# Designing a minibinder for a bacterial CBS domain protein

A helical phenylalanine stands out on our target, a bacterial CBS domain-containing protein, in a site it shares with arginines, a histidine and loops bearing aspartates. Our binder is an 81-residue helical miniprotein.

Target sequence: MQKKIIKARDVMHEKHLELDGMATVKEALDAMKSENASVIIVKKRHEHDAFGILLLSDIAKKVLAQDRAPRRVNVYEIMSKPVISLDPDMDVRHCARLFDRFGLSNVPVINDGVVLGIVSYNELVFKGLCELIE

Starting binder: GEEEEIREAIEQVQEFKREFGLKIDDDLMRKAVEMAVRDGSQAALKAWLRSFNLTPEEYDILNLIWVVANTFVSVYRRGRQ

A model of the two together, with the target as the first chain:
């Protein structure tokens, strides 16, 4: 096994969509379709607040499954907050352990209150694991 | 209360450590968990860790432990609402 360290910042995809928590789910869906995004980072309300995260699974479970109208639901009502985040220098092996432990699918990489990118299993496997075994 | 949350978070971290074979000083682990539950600031943890002569691996493990504890407590509190 290689002893190379590959870090969260090395595998993350940097383009990410951010929205205010007061946006409606309808607005979130429109933005996601427009940007071809499956994840939204929910903005902090103030400097000392936490980011949130909105996944397609949240929308499916808390809006679609509940027969709620997207224009009548705000993002803050269904998001996960505070968002679980990765340190940019975290070894991707530890990232995978965290994903496994908490059933995560998409996790932002955050440094000093700034979202640098997002890591999913795709990045962990194809940019992390595949690079380690080469 | 917080004391029960800390105790539960320590158990979760110990299980996590055993599952993945992670080794770290027990006193540092317990303090990191306490900070995750009481403080909730990872920046505060990172600042505190800089006062020790840690290897990069030790630093990474303690940050990971903090995340596990903080995440457990967040999920625990939401489930009780």
């Amino acid at each position: 096994m290689q002893k190379k360290i590959i870090k969260a910042r090395d595998v993350m995809h940097e383009k990410h969509l951010e929205l205010d928590g007061m946006a409606t789910v309808k607005e979130a869906l429109d933005a996601m379709k427009s940007e071809n995004a499956s994840v939204i980072i929910v903005k902090k309300r103030h400097e000392h607040d936490a980011f949130g995260i909105l996944l397609l699974s949240d929308i499916a479970k808390k809006v679609l499954a509940q027969d709620r109208a997207p224009r009548r639901v705000n993002v803050y009502e269904i998001m996960s907050k505070p968002v679980i985040s990765l340190d940019p220098d975290m070894d991707v092996r530890h990232c995978a352990r965290l994903f496994d432990r908490f059933g995560l699918s998409n996790v932002p990489v955050i440094n000093d209150g700034v979202v640098l990118g997002i890591v999913s299993y795709n990045e962990l496997v194809f940019k992390g694991l595949c690079e380690l075994i080469e | 209360g917080e004391e029960e949350e800390i105790r539960e978070a320590i158990e979760q971290v110990q299980e996590f450590k055993r599952e993945f074979g992670l080794k770290i000083d027990d006193d540092l682990m317990r303090k990191a968990v306490e900070m995750a539950v009481r403080d909730g600031s990872q920046a505060a943890l990172k600042a505190w860790l800089r006062s020790f002569n840690l290897t990069p691996e030790e630093y990474d493990i303690l940050n990971l432990i903090w995340v596990v504890a903080n995440t457990f407590v967040s999920v625990y509190r939401r489930g009780r609402q």

Every structure and binding verdict here comes from computation, with nothing measured. Each variant is built on and compared with the best design so far, called the working design. Mutations are always in the binder.

## Phe72 to Leu

Problem: What is your verdict on Phe72 to Leu: tighter, looser or the same?

Solution: Tighter, the model predicts. On binder helix 4, Phe72 only grazes target Phe102, whereas leucine packs against it, perhaps fitting more easily in this pose. The variant becomes the working design.

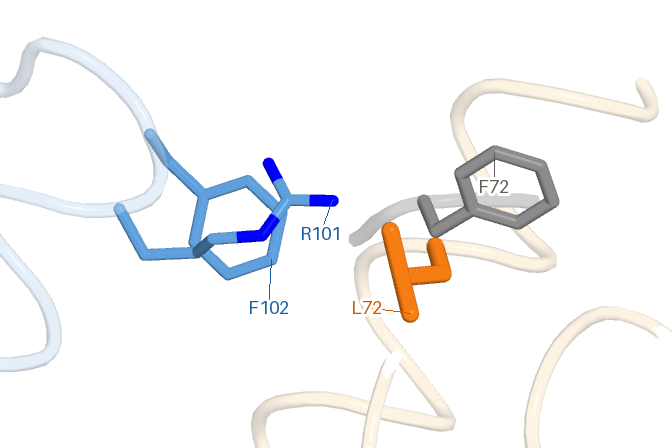
Phe72 to Leu beside target Arg101 and Phe102, with the old side chain gray, the new one orange and target residues blue. In every panel, a dashed line is a polar contact in that particular model; only those that persist from model to model count as bonds in the text.

## Phe20 to Ala and Arg78 to Glu

Problem: How would you rate Phe20 to Ala with Arg78 to Glu?

Solution: Most likely very harmful to predicted binding. Phe20 on helix 1 rests against target Arg97, which alanine scarcely reaches. On helix 4, Arg78 brushes target Lys81 and Pro82, while glutamate finds no lasting partner. Lost packing is a plausible cause, though neither mutation is tested alone. We keep neither.

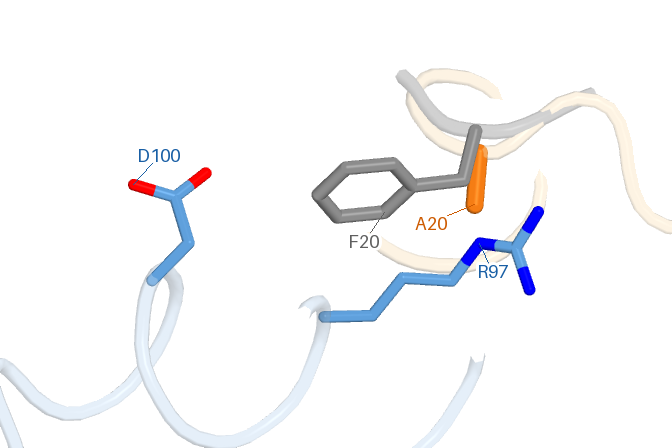
Phe20 to Ala, with target Arg97 and Asp100.

## Leu22 to Asp and Lys46 to Glu

Problem: Does Leu22 to Asp with Lys46 to Glu outperform the working design?

Solution: No, it is predicted to underperform badly. The binder's loop residue Leu22 lightly touches target His94 and Arg97, and Lys46 on helix 3 forms a salt bridge with target Asp87. Reversing that charge could cause repulsion, but the variant has no reliable pose to inspect. Both mutations are dropped.

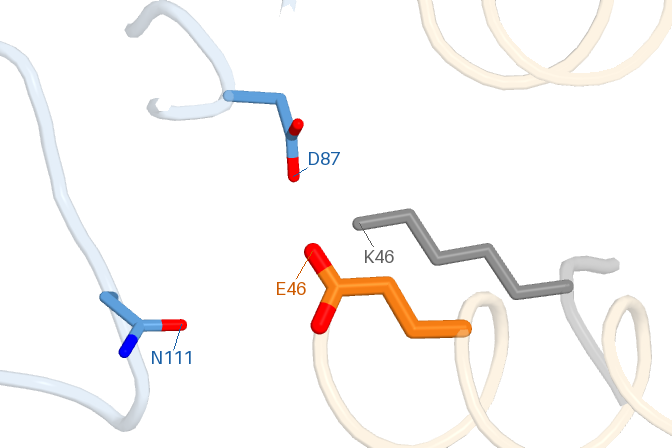
Lys46 to Glu, with target Asp87 and Asn111.

## Phe16 to Leu and Leu22 to Ala

Problem: Is Phe16 to Leu with Leu22 to Ala worth making?

Solution: Probably not; binding is predicted to fall sharply. Phe16 on helix 1 lies against target Arg97 and Arg101, while Leu22 makes only glancing contact. The smaller side chains may cover the arginines poorly, although the model cannot place this variant with confidence. The working design stays.

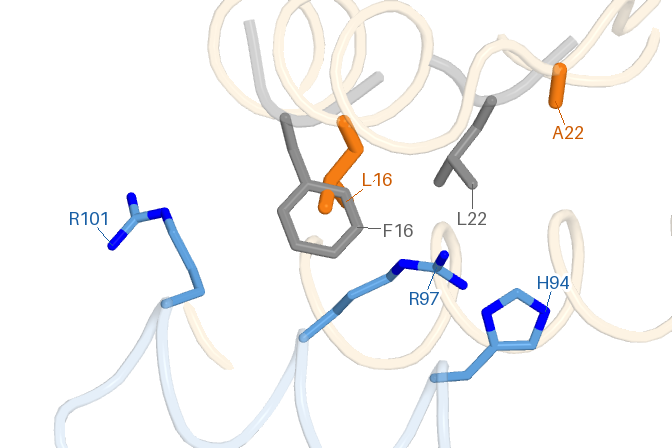
Phe16 to Leu and Leu22 to Ala, laid onto the earlier pose, with target His94, Arg97 and Arg101.

## Leu64 to Asp and Arg78 to Tyr

Problem: We need a binder at least as good as the working design. Does Leu64 to Asp with Arg78 to Tyr clear that bar?

Solution: Yes, and by a wide predicted margin. Leu64 on helix 4 packs against target Met90 and His94. Aspartate keeps the Met90 contact and hydrogen bonds to His94 and the backbone of target Asp91, suggesting that this spot suits a hydrogen bond acceptor. Tyr78 settles against target Pro82, which arginine only brushed.

The pose also shifts. Binder Phe16 trades target Arg101 for His94, and binder Phe20 reaches target Arg93. Binder Glu19 leaves the like charge of target Asp100 and pairs with Arg97, while binder Val67 loses target Leu98. We cannot divide the credit, and both mutations carry forward.

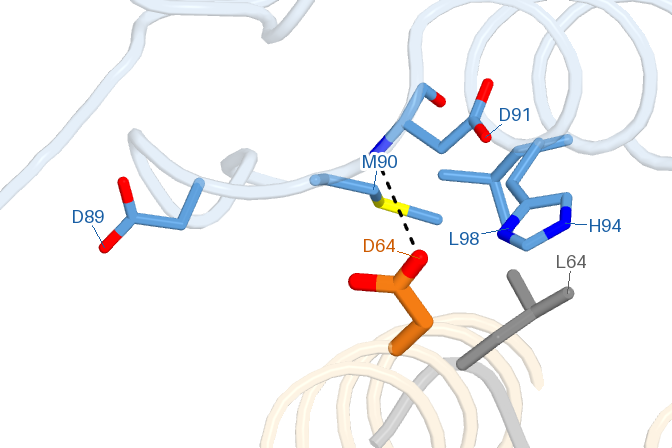
Leu64 to Asp, with target Asp89, Met90, Asp91, His94 and Leu98.

## Val68 to Met and Gln81 to His

Problem: Where does Val68 to Met with Gln81 to His stand against the working design?

Solution: Behind it in predicted binding. Either residue at helix 4 position 68 contacts target Leu98. The binder's terminal Gln81, however, lies against target Ser80, Val83 and Ile84 and hydrogen bonds to the backbone of Pro82 and Ile84. Histidine merely grazes target Gly103, and binder Ser74 loses Ile84. A loosened tail is the likelier cause, and we keep neither mutation.

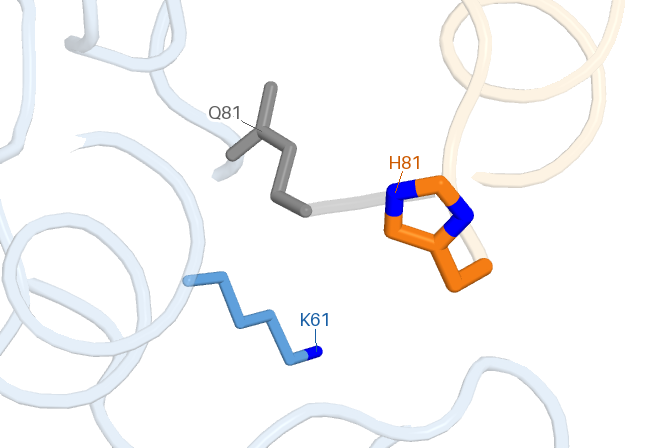
Gln81 to His, with the old binder laid onto the new pose and target Lys61 drawn.

## Leu22 to Asn and Arg80 to Val

Problem: Is binding tighter, looser or the same after Leu22 to Asn and Arg80 to Val?

Solution: Much looser, as modelled. Both loop positions lose their partners: Leu22 its faint touch on target His94, and Arg80 its packing against target Phe102. Arginine's long, flat-tipped side chain may suit that ring better than short valine does. Binder Gln42 also loses its hydrogen bond to target Asp87. We discard the pair.

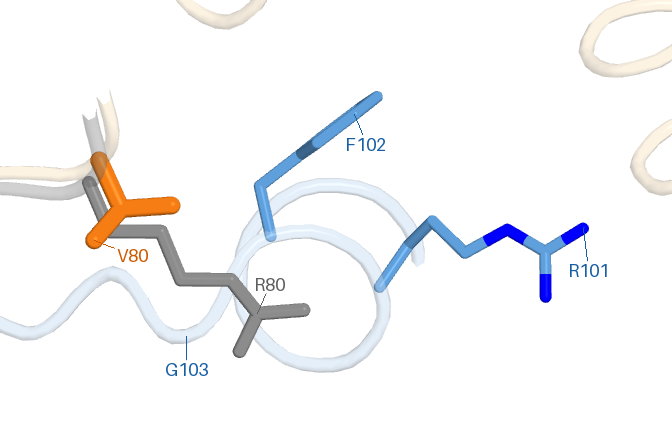
Arg80 to Val, with target Arg101, Phe102 and Gly103.

## Gln42 to Lys

Problem: How does Gln42 to Lys rate as a modification?

Solution: Most likely neutral for predicted binding. On helix 3, a hydrogen bond to target Asp87 becomes a salt bridge, but binder Lys46 loses its own bridge to that aspartate. One lysine seems simply to replace the other, and Gln42 stays.

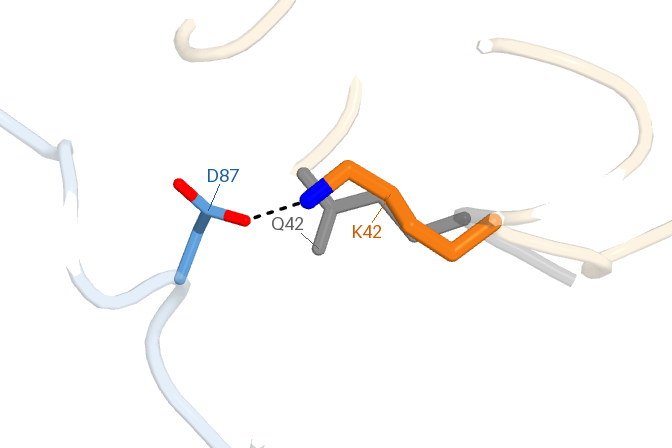
Gln42 to Lys, with target Asp87.

## Glu19 to Gln and Gln81 to Thr

Problem: Does Glu19 to Gln with Gln81 to Thr beat the working design?

Solution: No, it is predicted to do far worse. Glu19 on helix 1 forms salt bridges with target Arg97 and Arg101, which neutral glutamine cannot make. Threonine may be too short to reach the target backbone as Gln81 does. Without a trustworthy pose these remain inferences. Neither mutation is kept.

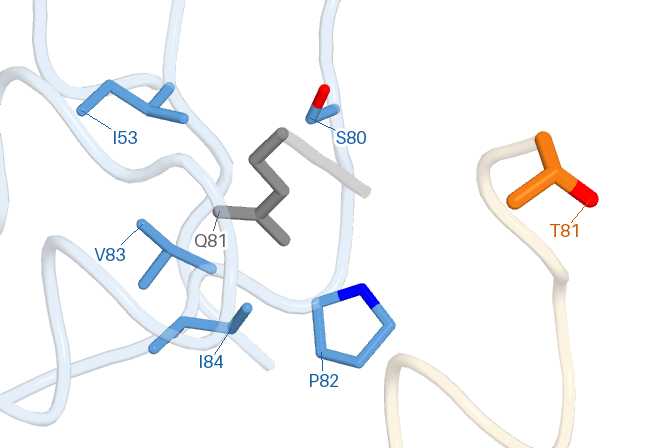
Gln81 to Thr, laid onto the earlier pose, with target Ile53, Ser80, Pro82, Val83 and Ile84.

## Phe20 to Trp

Problem: Suppose we try Phe20 to Trp. Is it worth it?

Solution: Probably not; weaker binding is expected. Phenylalanine spans target Arg93, His94 and Arg97, while tryptophan misses Arg93. Binder Phe16 moves from His94 and Arg97 to target Arg101 and Phe102, and binder Gln12 loses its hydrogen bond to Arg101. The larger ring appears to unsettle helix 1. We retain Phe20.

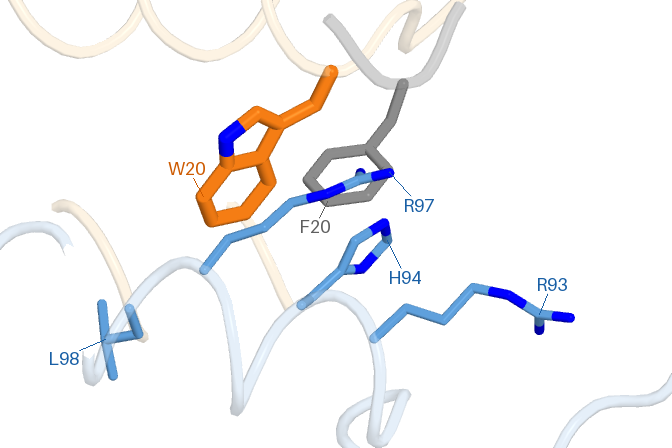
Phe20 to Trp, with target Arg93, His94, Arg97 and Leu98.

## Val67 to Ser

Problem: Does Val67 to Ser at least match the working design?

Solution: No, it falls far short in the prediction. Both side chains touch target Met90 from helix 4, so the contacts explain little. A small polar group may be a poor neighbor for nonpolar methionine. Valine stays.

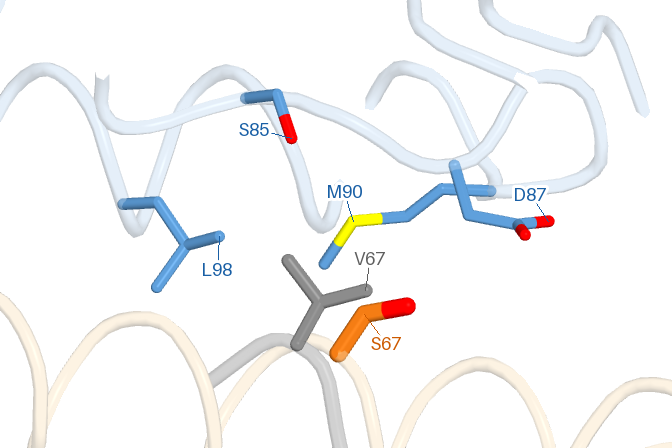
Val67 to Ser, with target Ser85, Asp87, Met90 and Leu98.

## Glu19 to Asn and Leu72 to Asp

Problem: Where would you place Glu19 to Asn with Leu72 to Asp?

Solution: Far behind the working design in computed binding. Asparagine removes the charge that pairs with target Arg97 and Arg101, and aspartate puts a charge where leucine meets target Phe102. Either could hurt, and no dependable pose emerges. Both are set aside.

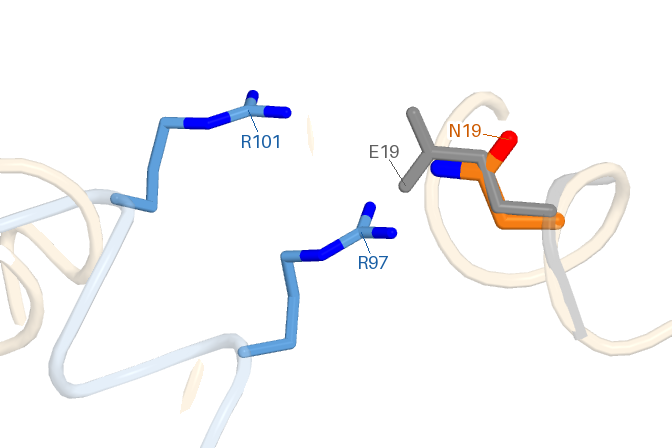
Glu19 to Asn, laid onto the earlier pose, with target Arg97 and Arg101.

## Phe20 to Val

Problem: Your verdict on Phe20 to Val: tighter, looser or unchanged?

Solution: Far looser, by prediction. Valine keeps target His94 and Arg97 but loses Arg93. Since tryptophan also does worse, phenylalanine's particular size and shape seem to matter, and we keep it.

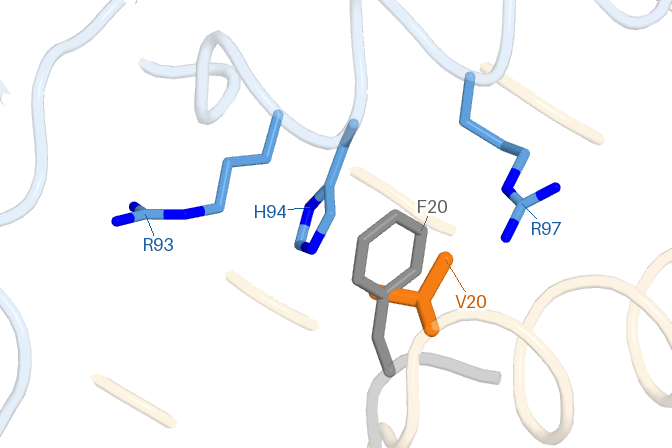
Phe20 to Val, with target Arg93, His94 and Arg97.

## Leu72 to Phe

Problem: What rating would you give Leu72 to Phe?

Solution: Neutral, most likely, in the model. Both residues now pack against target Phe102. Leucine's earlier advantage may have depended on the pose before it shifted, a reminder that a mutation's effect belongs to its context. Leu72 remains.

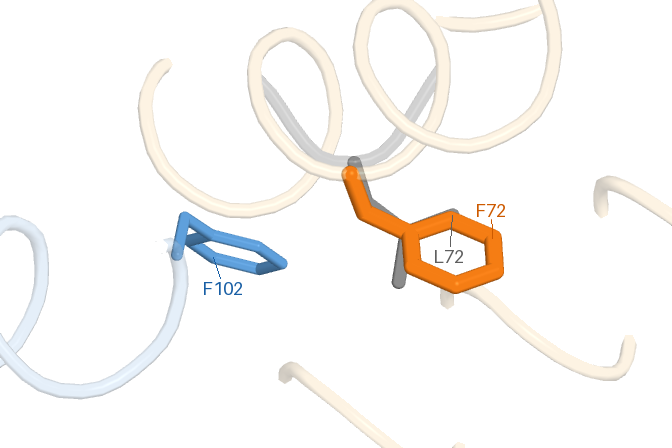
Leu72 to Phe, with target Phe102.

## Asp64 to Arg and Leu72 to Met

Problem: Does Asp64 to Arg with Leu72 to Met outperform the working design?

Solution: No, its predicted binding is much weaker. Methionine preserves the contact with target Phe102. Arginine leans on target His94 but gives up aspartate's hydrogen bonds and its contact with target Met90. That points to position 64 without proving it responsible. Neither mutation carries forward.

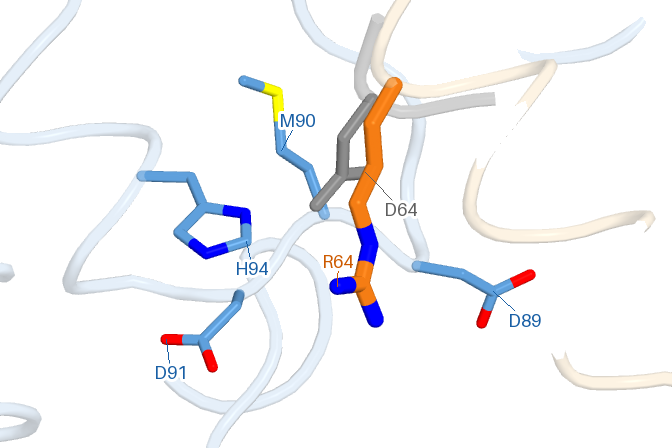
Asp64 to Arg, with target Asp89, Met90, Asp91 and His94.

## Gln12 to Glu and Ser74 to Ile

Problem: Is Gln12 to Glu with Ser74 to Ile worthwhile?

Solution: Probably, yes; a gain in binding is predicted. On helix 1, Gln12 hydrogen bonds to target Arg101, whereas glutamate forms salt bridges with Arg97 and Arg101 and touches Phe102. On helix 4, Ser74 meets target Ile84, and isoleucine covers Pro82 as well. Together these gains apparently outweigh new like-charge approaches of binder Asp60 to target Asp89 and binder Asp64 to target Asp87. We keep both.

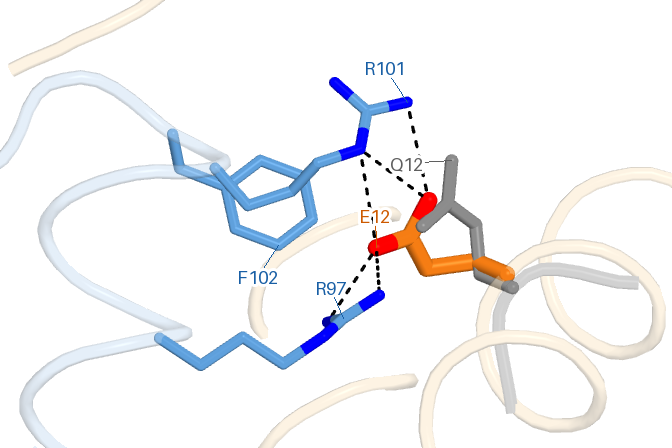
Gln12 to Glu, with target Arg97, Arg101 and Phe102.

## What this target wants

The best design combines Gln12 to Glu, Leu64 to Asp, Phe72 to Leu, Ser74 to Ile and Arg78 to Tyr. It has a confidently modelled interface and is predicted to bind far better than the start.

Final sequence: GEEEEIREAIEEVQEFKREFGLKIDDDLMRKAVEMAVRDGSQAALKAWLRSFNLTPEEYDILNDIWVVANTLVIVYRYGRQ

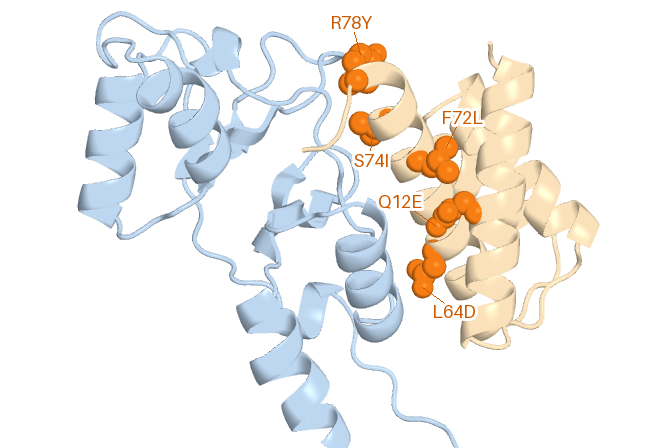
The final complex, with the target pale blue, the binder pale orange and side chains that differ from the start as orange spheres.

On binder helix 1, the predictions favor glutamates at 12 and 19 to pair with the target's arginines, and phenylalanines at 16 and 20 to lie against target His94 and Arg97. On helix 3, Gln42 and Lys46 serve target Asp87, with no predicted gain from a second lysine.

On helix 4, they favor aspartate at 64 for hydrogen bonding, then nonpolar packing: Val67 on target Met90, Val68 on target Leu98, leucine or phenylalanine at 72 on target Phe102, and Ile74 and Tyr78 on target Pro82. In the tail, Arg80 and Gln81 combine packing with hydrogen bonds to the target backbone.

The clearest predicted penalties come from valine or tryptophan at 20 and serine at 67. Paired mutations also argue, less directly, against neutralizing Glu19, reversing the charge at 46 or 64, placing an acid at 72, or shortening the tail's side chains.